# Fitting an antibody to a Leifsonia Fido domain protein

A single alanine, with only a methyl group for a side chain, has three antibody residues gathered around it. It belongs to a Fido domain-containing protein from Leifsonia, and lies in a helical patch beside a short, glycine-rich loop.

The target sequence: MTLEESFLVITAVHGGNPLDYVRDTVLLQSALDRPTATLFGRDAYPDVYAKGAALLHSLLRNHALLDGNKRTGWIICALFFRLNGYEEHYDEDAMFDTILAIAEGELQEVGDIAQRLSVWFTPVVRG

The starting antibody Fv: VH: QVQLVQSGAEVKKPGASVKVSCKAFGYTLTDHVMHWVRQAPGQGLEWVGWIIPMFGIANYAQKFQGRVTMTRDTSISTAYMELSRLRSDDTAVYYCARLNILNQAFDIWGQGTMVTVSS VL: DIQMTQSPSSVSASVGDRVTIACRASESVKNYLNWYQQRPGKAPQLLIYAASTLQSGVPSRFSGSGSGTDFTLTINSLQPEDFATYYCQQQSKTPLTFGGGTKLEIK

In silico complex, binder last:
């Protein structure tokens, strides 16, 4: 996802100028790039759930978005899964609890976040 | 020249569904957000919802939640709004409108589609 | 939700007059306030965005002012083609909302 594509999401969700919801565009781009990160020429996050977890963790922790940004971080994460051929099935209360746990630092490990996401995002069956 | 061209007028019975199309000319459909706005005869403008054509993600005003579906076909530069379980108070002109992300306004509107719901 | 209130609901004026239309938001919308003109039987058209910026092709007799909660559309030297209904619309926060409209009738 490009920075410009994230602005479409921010504008649609919030209204107004997307830059009013972004504290730091460099940090936002850094979060958006995390799923494609490499170590020693290999993916740092080898599966889609690890990639999505890294994205969500960065969006909620790196302060690229202004206060009240948790919904925007979640919607960008959900879009990442949809672009990778996944559909979402989640309980909003459980989703909000997970988002808060990440944002407050109680849930920090990409593997643990990925496991929670795997309950909510499943591959789309081709018709 | 940039324009949005909508499908023709529809007459429906209560309980039916209607699907309105909105074709974009002169710009890339996926570069902007598309909104739908309706206007009952002699009344003001009412926001129905939005779709992000790049991703096919939509969100609806609470009043329409569960009865409206917004979709698109990017291969033919066309957005759609389908409204189900029609009632007489759904009689309105339905507009598609481009939200231009650069100026944050509805800078291009379709010509409107009259949907009449009558027994 | 942000409620938008326009006044007056209608106004009659003569060609050459100056007309002022007010729009009030129930909470601050900063400068994310747009104005549309709707001629009878036609789709709305964008006049002004960001409270005061004229859309390309809009005559300079139209002007917008205000910020926060109180906004004004002014038409200087009213022309026959200006009879229409005018709507303000906030673009600050979803759900996006419109004012109730002001119908301008030319005497």

That alanine is target A12, and its partners are heavy V33, heavy W50 and heavy I52. Antibody residues are always marked heavy or light, and numbering runs sequentially along each chain. All structures and binding effects here are computed predictions, with no laboratory measurement behind them. Each variant is built on the current lead, initially the starting design.

1. Heavy V33 in CDR-H1 rests on target A12, while heavy N59 in CDR-H2 has no steady contact. Do heavy V33→M and heavy N59→G reduce affinity? Yes, predicted affinity falls. No reliable pose emerges, so contacts cannot tell us which substitution is responsible.

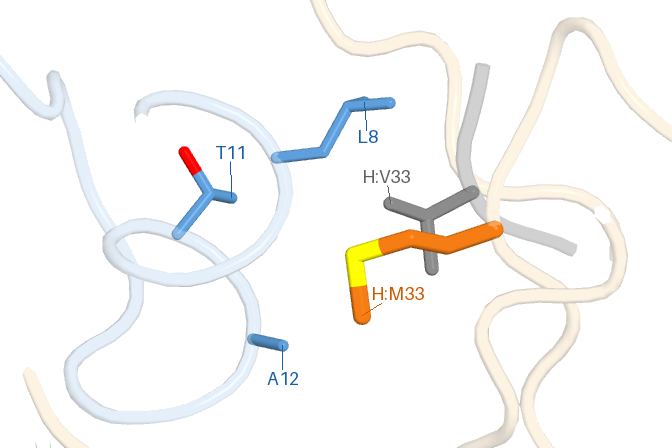
Heavy V33→M beside target L8, T11 and A12, with the old side chain gray, the new one orange and target residues blue. Throughout, dashed lines are the polar contacts of just the one model drawn; the text goes by what most predictions agree on, which may be fewer bonds.

2. In CDR-H2, heavy W50 covers target A12 and V13 and hydrogen-bonds to the A12 backbone, while the heavy G56 backbone bonds to target R82. Light K93 in CDR-L3 grazes target H14. Would heavy W50→L, heavy G56→Q and light K93→T give me a better binder? No, the prediction is a worse one. Its placement is uncertain, though losing the broad ring or glycine's flexibility could contribute.

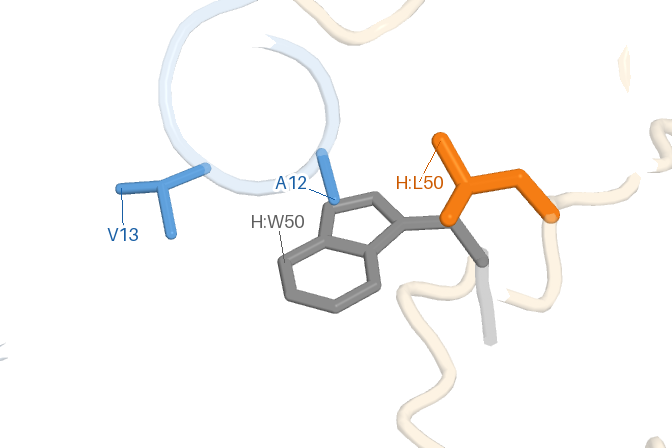
Heavy W50→L beside target A12 and V13.

3. Heavy I52 in CDR-H2 nestles against target L8, V9 and A12, and heavy G56 bonds to target R82. With heavy I52→F and heavy G56→Q, would the antibody lose grip? Yes, its grip is expected to loosen. There is no dependable pose to inspect, but both substitutions add bulk where space may be limited.

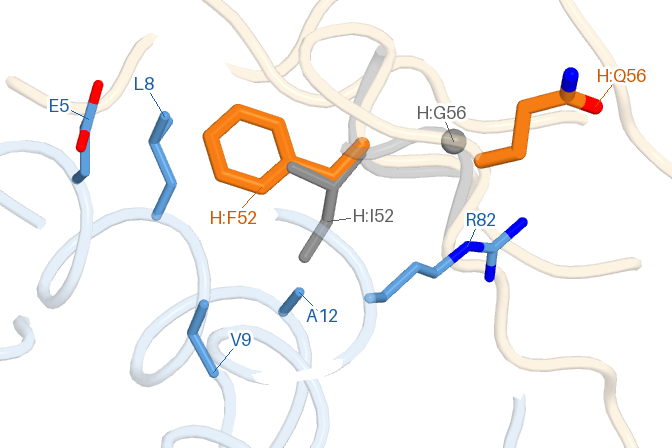
Heavy I52→F and heavy G56→Q, laid onto the earlier pose, with target E5, L8, V9, A12 and R82.

4. Heavy Q104 in CDR-H3 lies against target G16 and N17, and light K30 in CDR-L1 brushes target D20. Do heavy Q104→S and light K30→H reduce affinity? No, computed affinity seems steady. The serine bonds to the backbone of target G16 and N17, while the histidine finds no lasting partner. New packing elsewhere may be offset by lost contacts with target V13 and N17. The starting design remains the current lead.

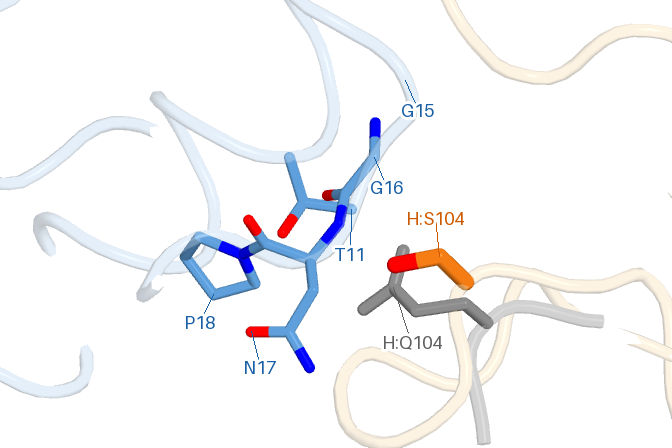
Heavy Q104→S among target T11, G15, G16, N17 and P18.

5. Heavy V33 touches target A12, and heavy I57 in CDR-H2 leans on target L79 and R82. Would ordering heavy V33→F with heavy I57→Y get me a better binder? No, modelled binding is worse. The complex is too uncertain to interpret, although aromatic rings may overfill spaces that suit smaller, branched side chains.

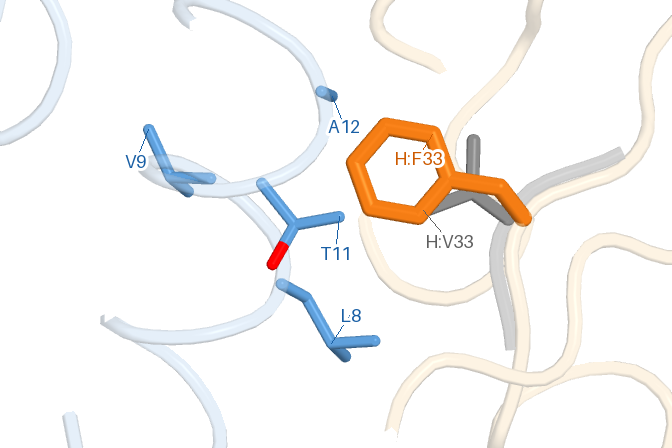
Heavy V33→F, laid onto the earlier pose, with target L8, V9, T11 and A12.

6. Heavy F55 in CDR-H2 spans target E5, V9, L79 and L83. Light T94 in CDR-L3 bonds to the backbone of target V13 and H14. Would heavy F55→L with light T94→V loosen the grip? No, the predicted grip tightens, making this the current lead. The leucine only skims target V9. The valine keeps the backbone bond to target H14 and trades the V13 bond for packing. A nonpolar neighbour may suit V13 better, though either substitution could supply the gain.

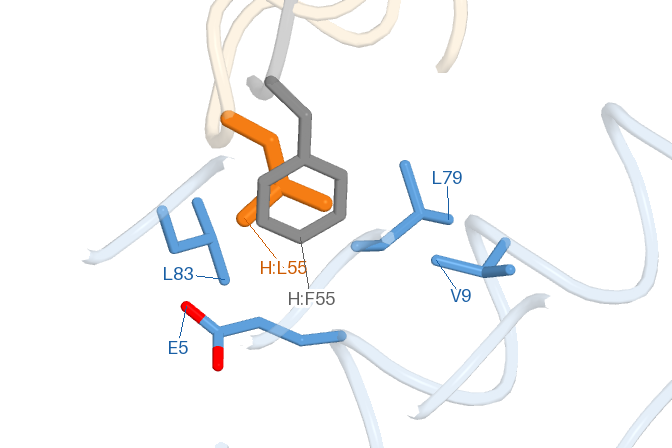
Heavy F55→L with target E5, V9, L79 and L83.

7. Heavy M54 in CDR-H2 just reaches target E5, and light S92 in CDR-L3 grazes target H14, G15, G16 and Y21. Do heavy M54→A and light S92→K lower affinity? No, predicted affinity rises, and both carry forward. Their own contacts stay faint, but heavy V33, heavy I57 and heavy I101 gain packing against target L8, L83 and P18, respectively. Trimming the methionine may let the heavy chain settle closer, although the lysine's share is unknown.

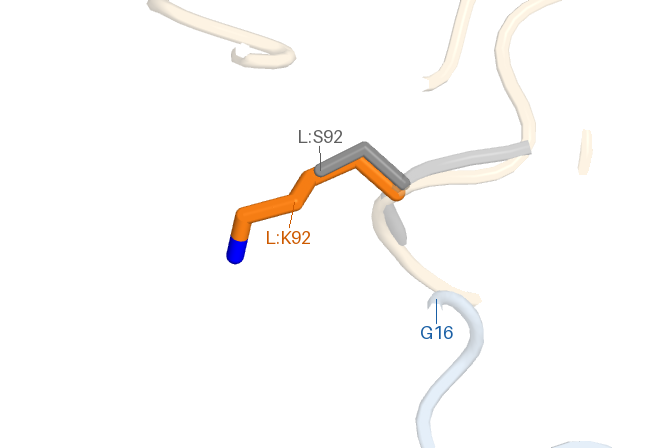
Light S92→K beside target G16.

8. Heavy L55 now rests on target E5 and L83, and light V94 on target V13 and H14. Would heavy L55→I with light V94→N make a better binder? No, a worse one is predicted. The isoleucine meets target L79 and R82, and the asparagine bonds to the backbone of target A12 and V13. Meanwhile, heavy I57 loses target L79 and L83. New polar contacts must compete with water and may not repay the lost hydrophobic packing.

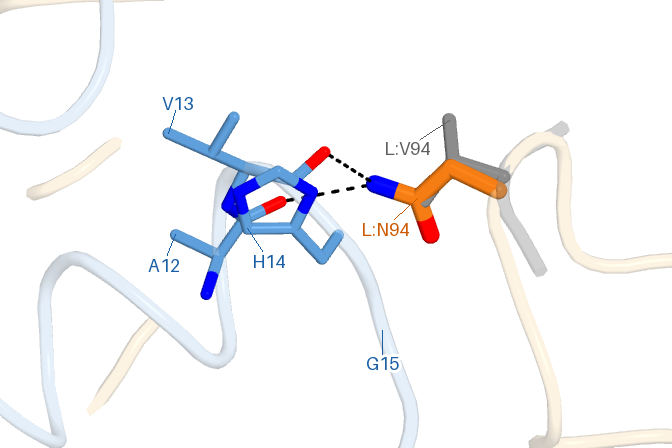
Light V94→N with target A12, V13, H14 and G15, the old binder laid onto the new pose.

9. Light K93 brushes target H14 and G15, while light V94 sits against target V13 and H14. If light K93→H and light V94→T were made, would the grip slip? Yes, the modelled grip loosens. The histidine makes only glancing contacts, and the threonine regains its bond to target V13 while keeping the packing. Burying a hydroxyl may cost more than that bond returns, which fits variants 6 and 8, though none isolates this position.

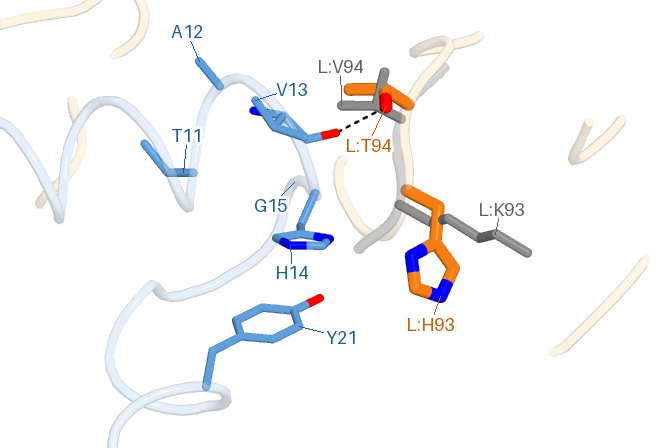
Light V94→T and light K93→H with target T11, A12, V13, H14, G15 and Y21.

10. Heavy W50 still covers target A12 and V13, and light K92 skims target H14, G15, G16 and Y21. Do heavy W50→E and light K92→Q reduce affinity? No, predicted affinity is about level, so the current lead stays. The glutamate has no steady contact, and the glutamine grazes target G16, N17 and D20. The antibody shifts, giving up some packing on target L8, V9 and A12 while CDR-H3 reaches target L3 and E4, which may compensate.

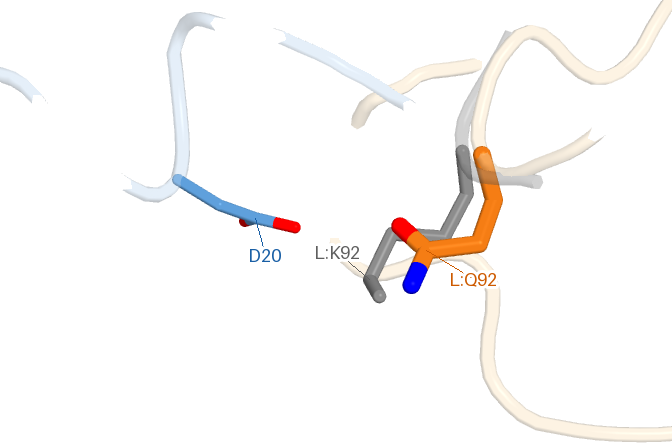
Light K92→Q near target D20, the old binder laid onto the new pose.

11. Heavy D31 in CDR-H1 just reaches target L8, heavy W50 holds target A12 and V13, and heavy I57 meets target L79 and L83. Would heavy D31→W, heavy W50→L and heavy I57→F give me a better binder? No, the prediction is far worse. The new tryptophan only grazes target L8, the leucine retains just the packing on target A12, and the phenylalanine moves to target V13 and I75. Heavy V33 also loses target A12, suggesting a disturbed central fit.

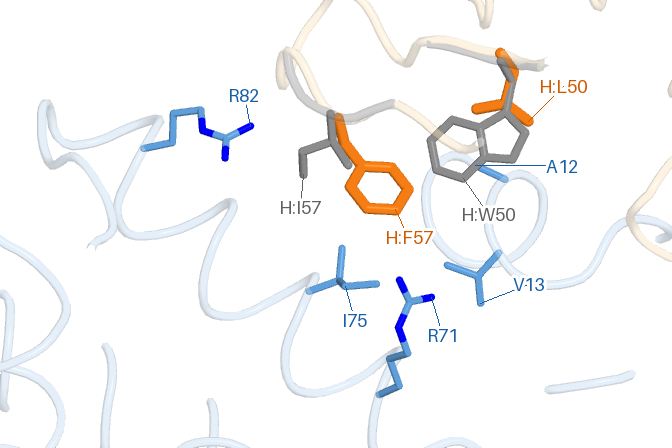
Heavy I57→F and heavy W50→L with target A12, V13, R71, I75 and R82, the old binder laid onto the new pose.

12. Heavy D31 grazes target L8, heavy V33 presses on target L8 and A12, and light K92 brushes the region around target G15. Would heavy D31→K, heavy V33→I and light K92→S weaken the grip? No, it is predicted to tighten, and this becomes the current lead. The lysine forms a salt bridge with target E4, the isoleucine extends its packing to target T11, and the restored serine remains peripheral. Matching charge and one extra carbon plausibly both help.

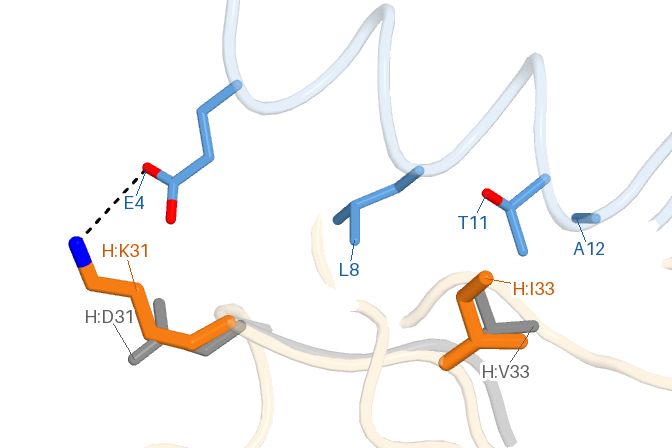
Heavy V33→I and heavy D31→K with target E4, L8, T11 and A12.

13. Heavy I52 contacts target L8, V9 and A12. Light Y32 in CDR-L1 lies across target G16, N17 and D20, hydrogen-bonding to the last two. Do heavy I52→Q and light Y32→L reduce affinity? Yes, computed affinity drops sharply. No trustworthy pose results, but placing an amide on a hydrophobic patch and removing tyrosine's ring and hydroxyl could weaken both chains' footholds.

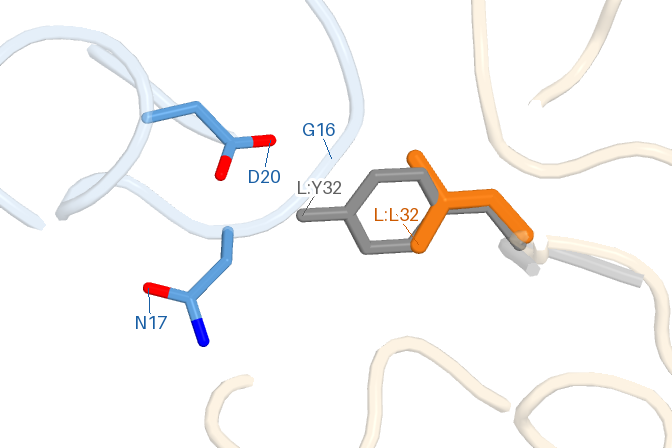
Light Y32→L, laid onto the earlier pose, with target G16, N17 and D20.

14. Heavy A54 sits against target E5, while heavy H32 in CDR-H1 and heavy A58 in CDR-H2 graze target L8 and R82, respectively. Would heavy H32→I, heavy A54→Y and heavy A58→Y yield a better binder? No, expected binding is worse. Heavy Y54 gains a hydrogen bond to target E5, but heavy I32 has no stable contact and heavy Y58 stays marginal. Heavy I57 loses target L79, perhaps because the added rings displace its loop.

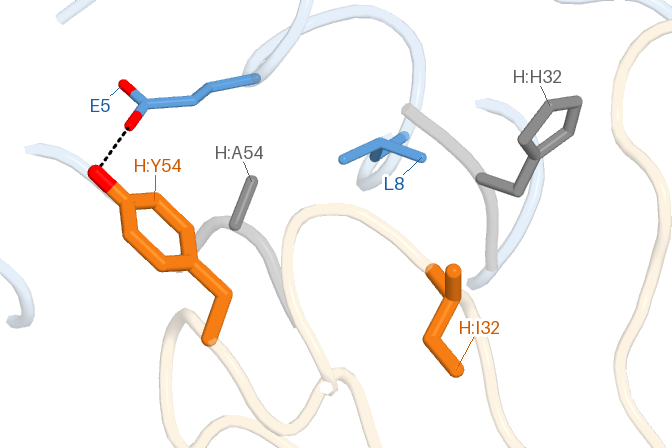
Heavy A54→Y and heavy H32→I with target E5 and L8.

The best design overall is variant 12, predicted to bind far better than the start. It carries heavy D31→K, heavy V33→I, heavy M54→A, heavy F55→L and light T94→V.

Its sequence: VH: QVQLVQSGAEVKKPGASVKVSCKAFGYTLTKHIMHWVRQAPGQGLEWVGWIIPALGIANYAQKFQGRVTMTRDTSISTAYMELSRLRSDDTAVYYCARLNILNQAFDIWGQGTMVTVSS VL: DIQMTQSPSSVSASVGDRVTIACRASESVKNYLNWYQQRPGKAPQLLIYAASTLQSGVPSRFSGSGSGTDFTLTINSLQPEDFATYYCQQQSKVPLTFGGGTKLEIK

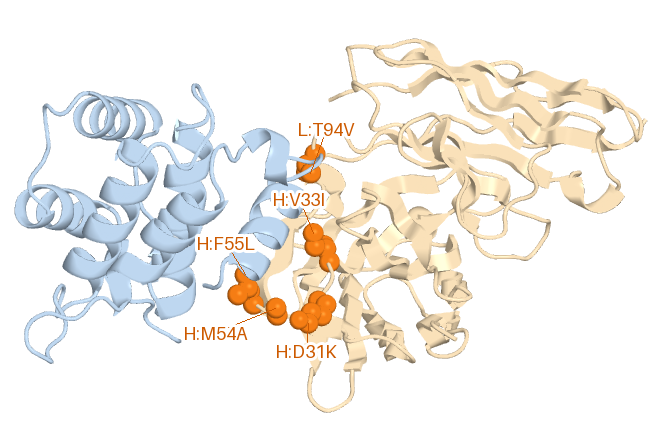
The final complex, with the target pale blue, the antibody pale orange and side chains that differ from the start as orange spheres.

So what does this target want? The predictions favor closely fitted hydrophobic residues around target A12: isoleucines at heavy 33 and heavy 52, plus heavy W50, although a shifted pose manages without that tryptophan. Heavy I101 extends the patch to target F7 and P18. Alongside, they favor a small heavy A54, aliphatic heavy L55 and heavy I57 facing target L83 and L79, and nonpolar light V94 against target V13.

Polar contacts line the edges of the favored design. Heavy K31 pairs with target E4, while heavy Q104, light Y32 and the light Q91 backbone hold the stretch from target G16 to D20.

Because substitutions always come in groups, these preferences remain inferences. Still, the predictions argue against methionine or phenylalanine at heavy 33, leucine at heavy 50, aromatic rings at heavy 52 or heavy 57, polar residues at heavy 52 or light 94, and giving up light Y32. They also caution against buying an extra hydrogen bond at the price of existing packing.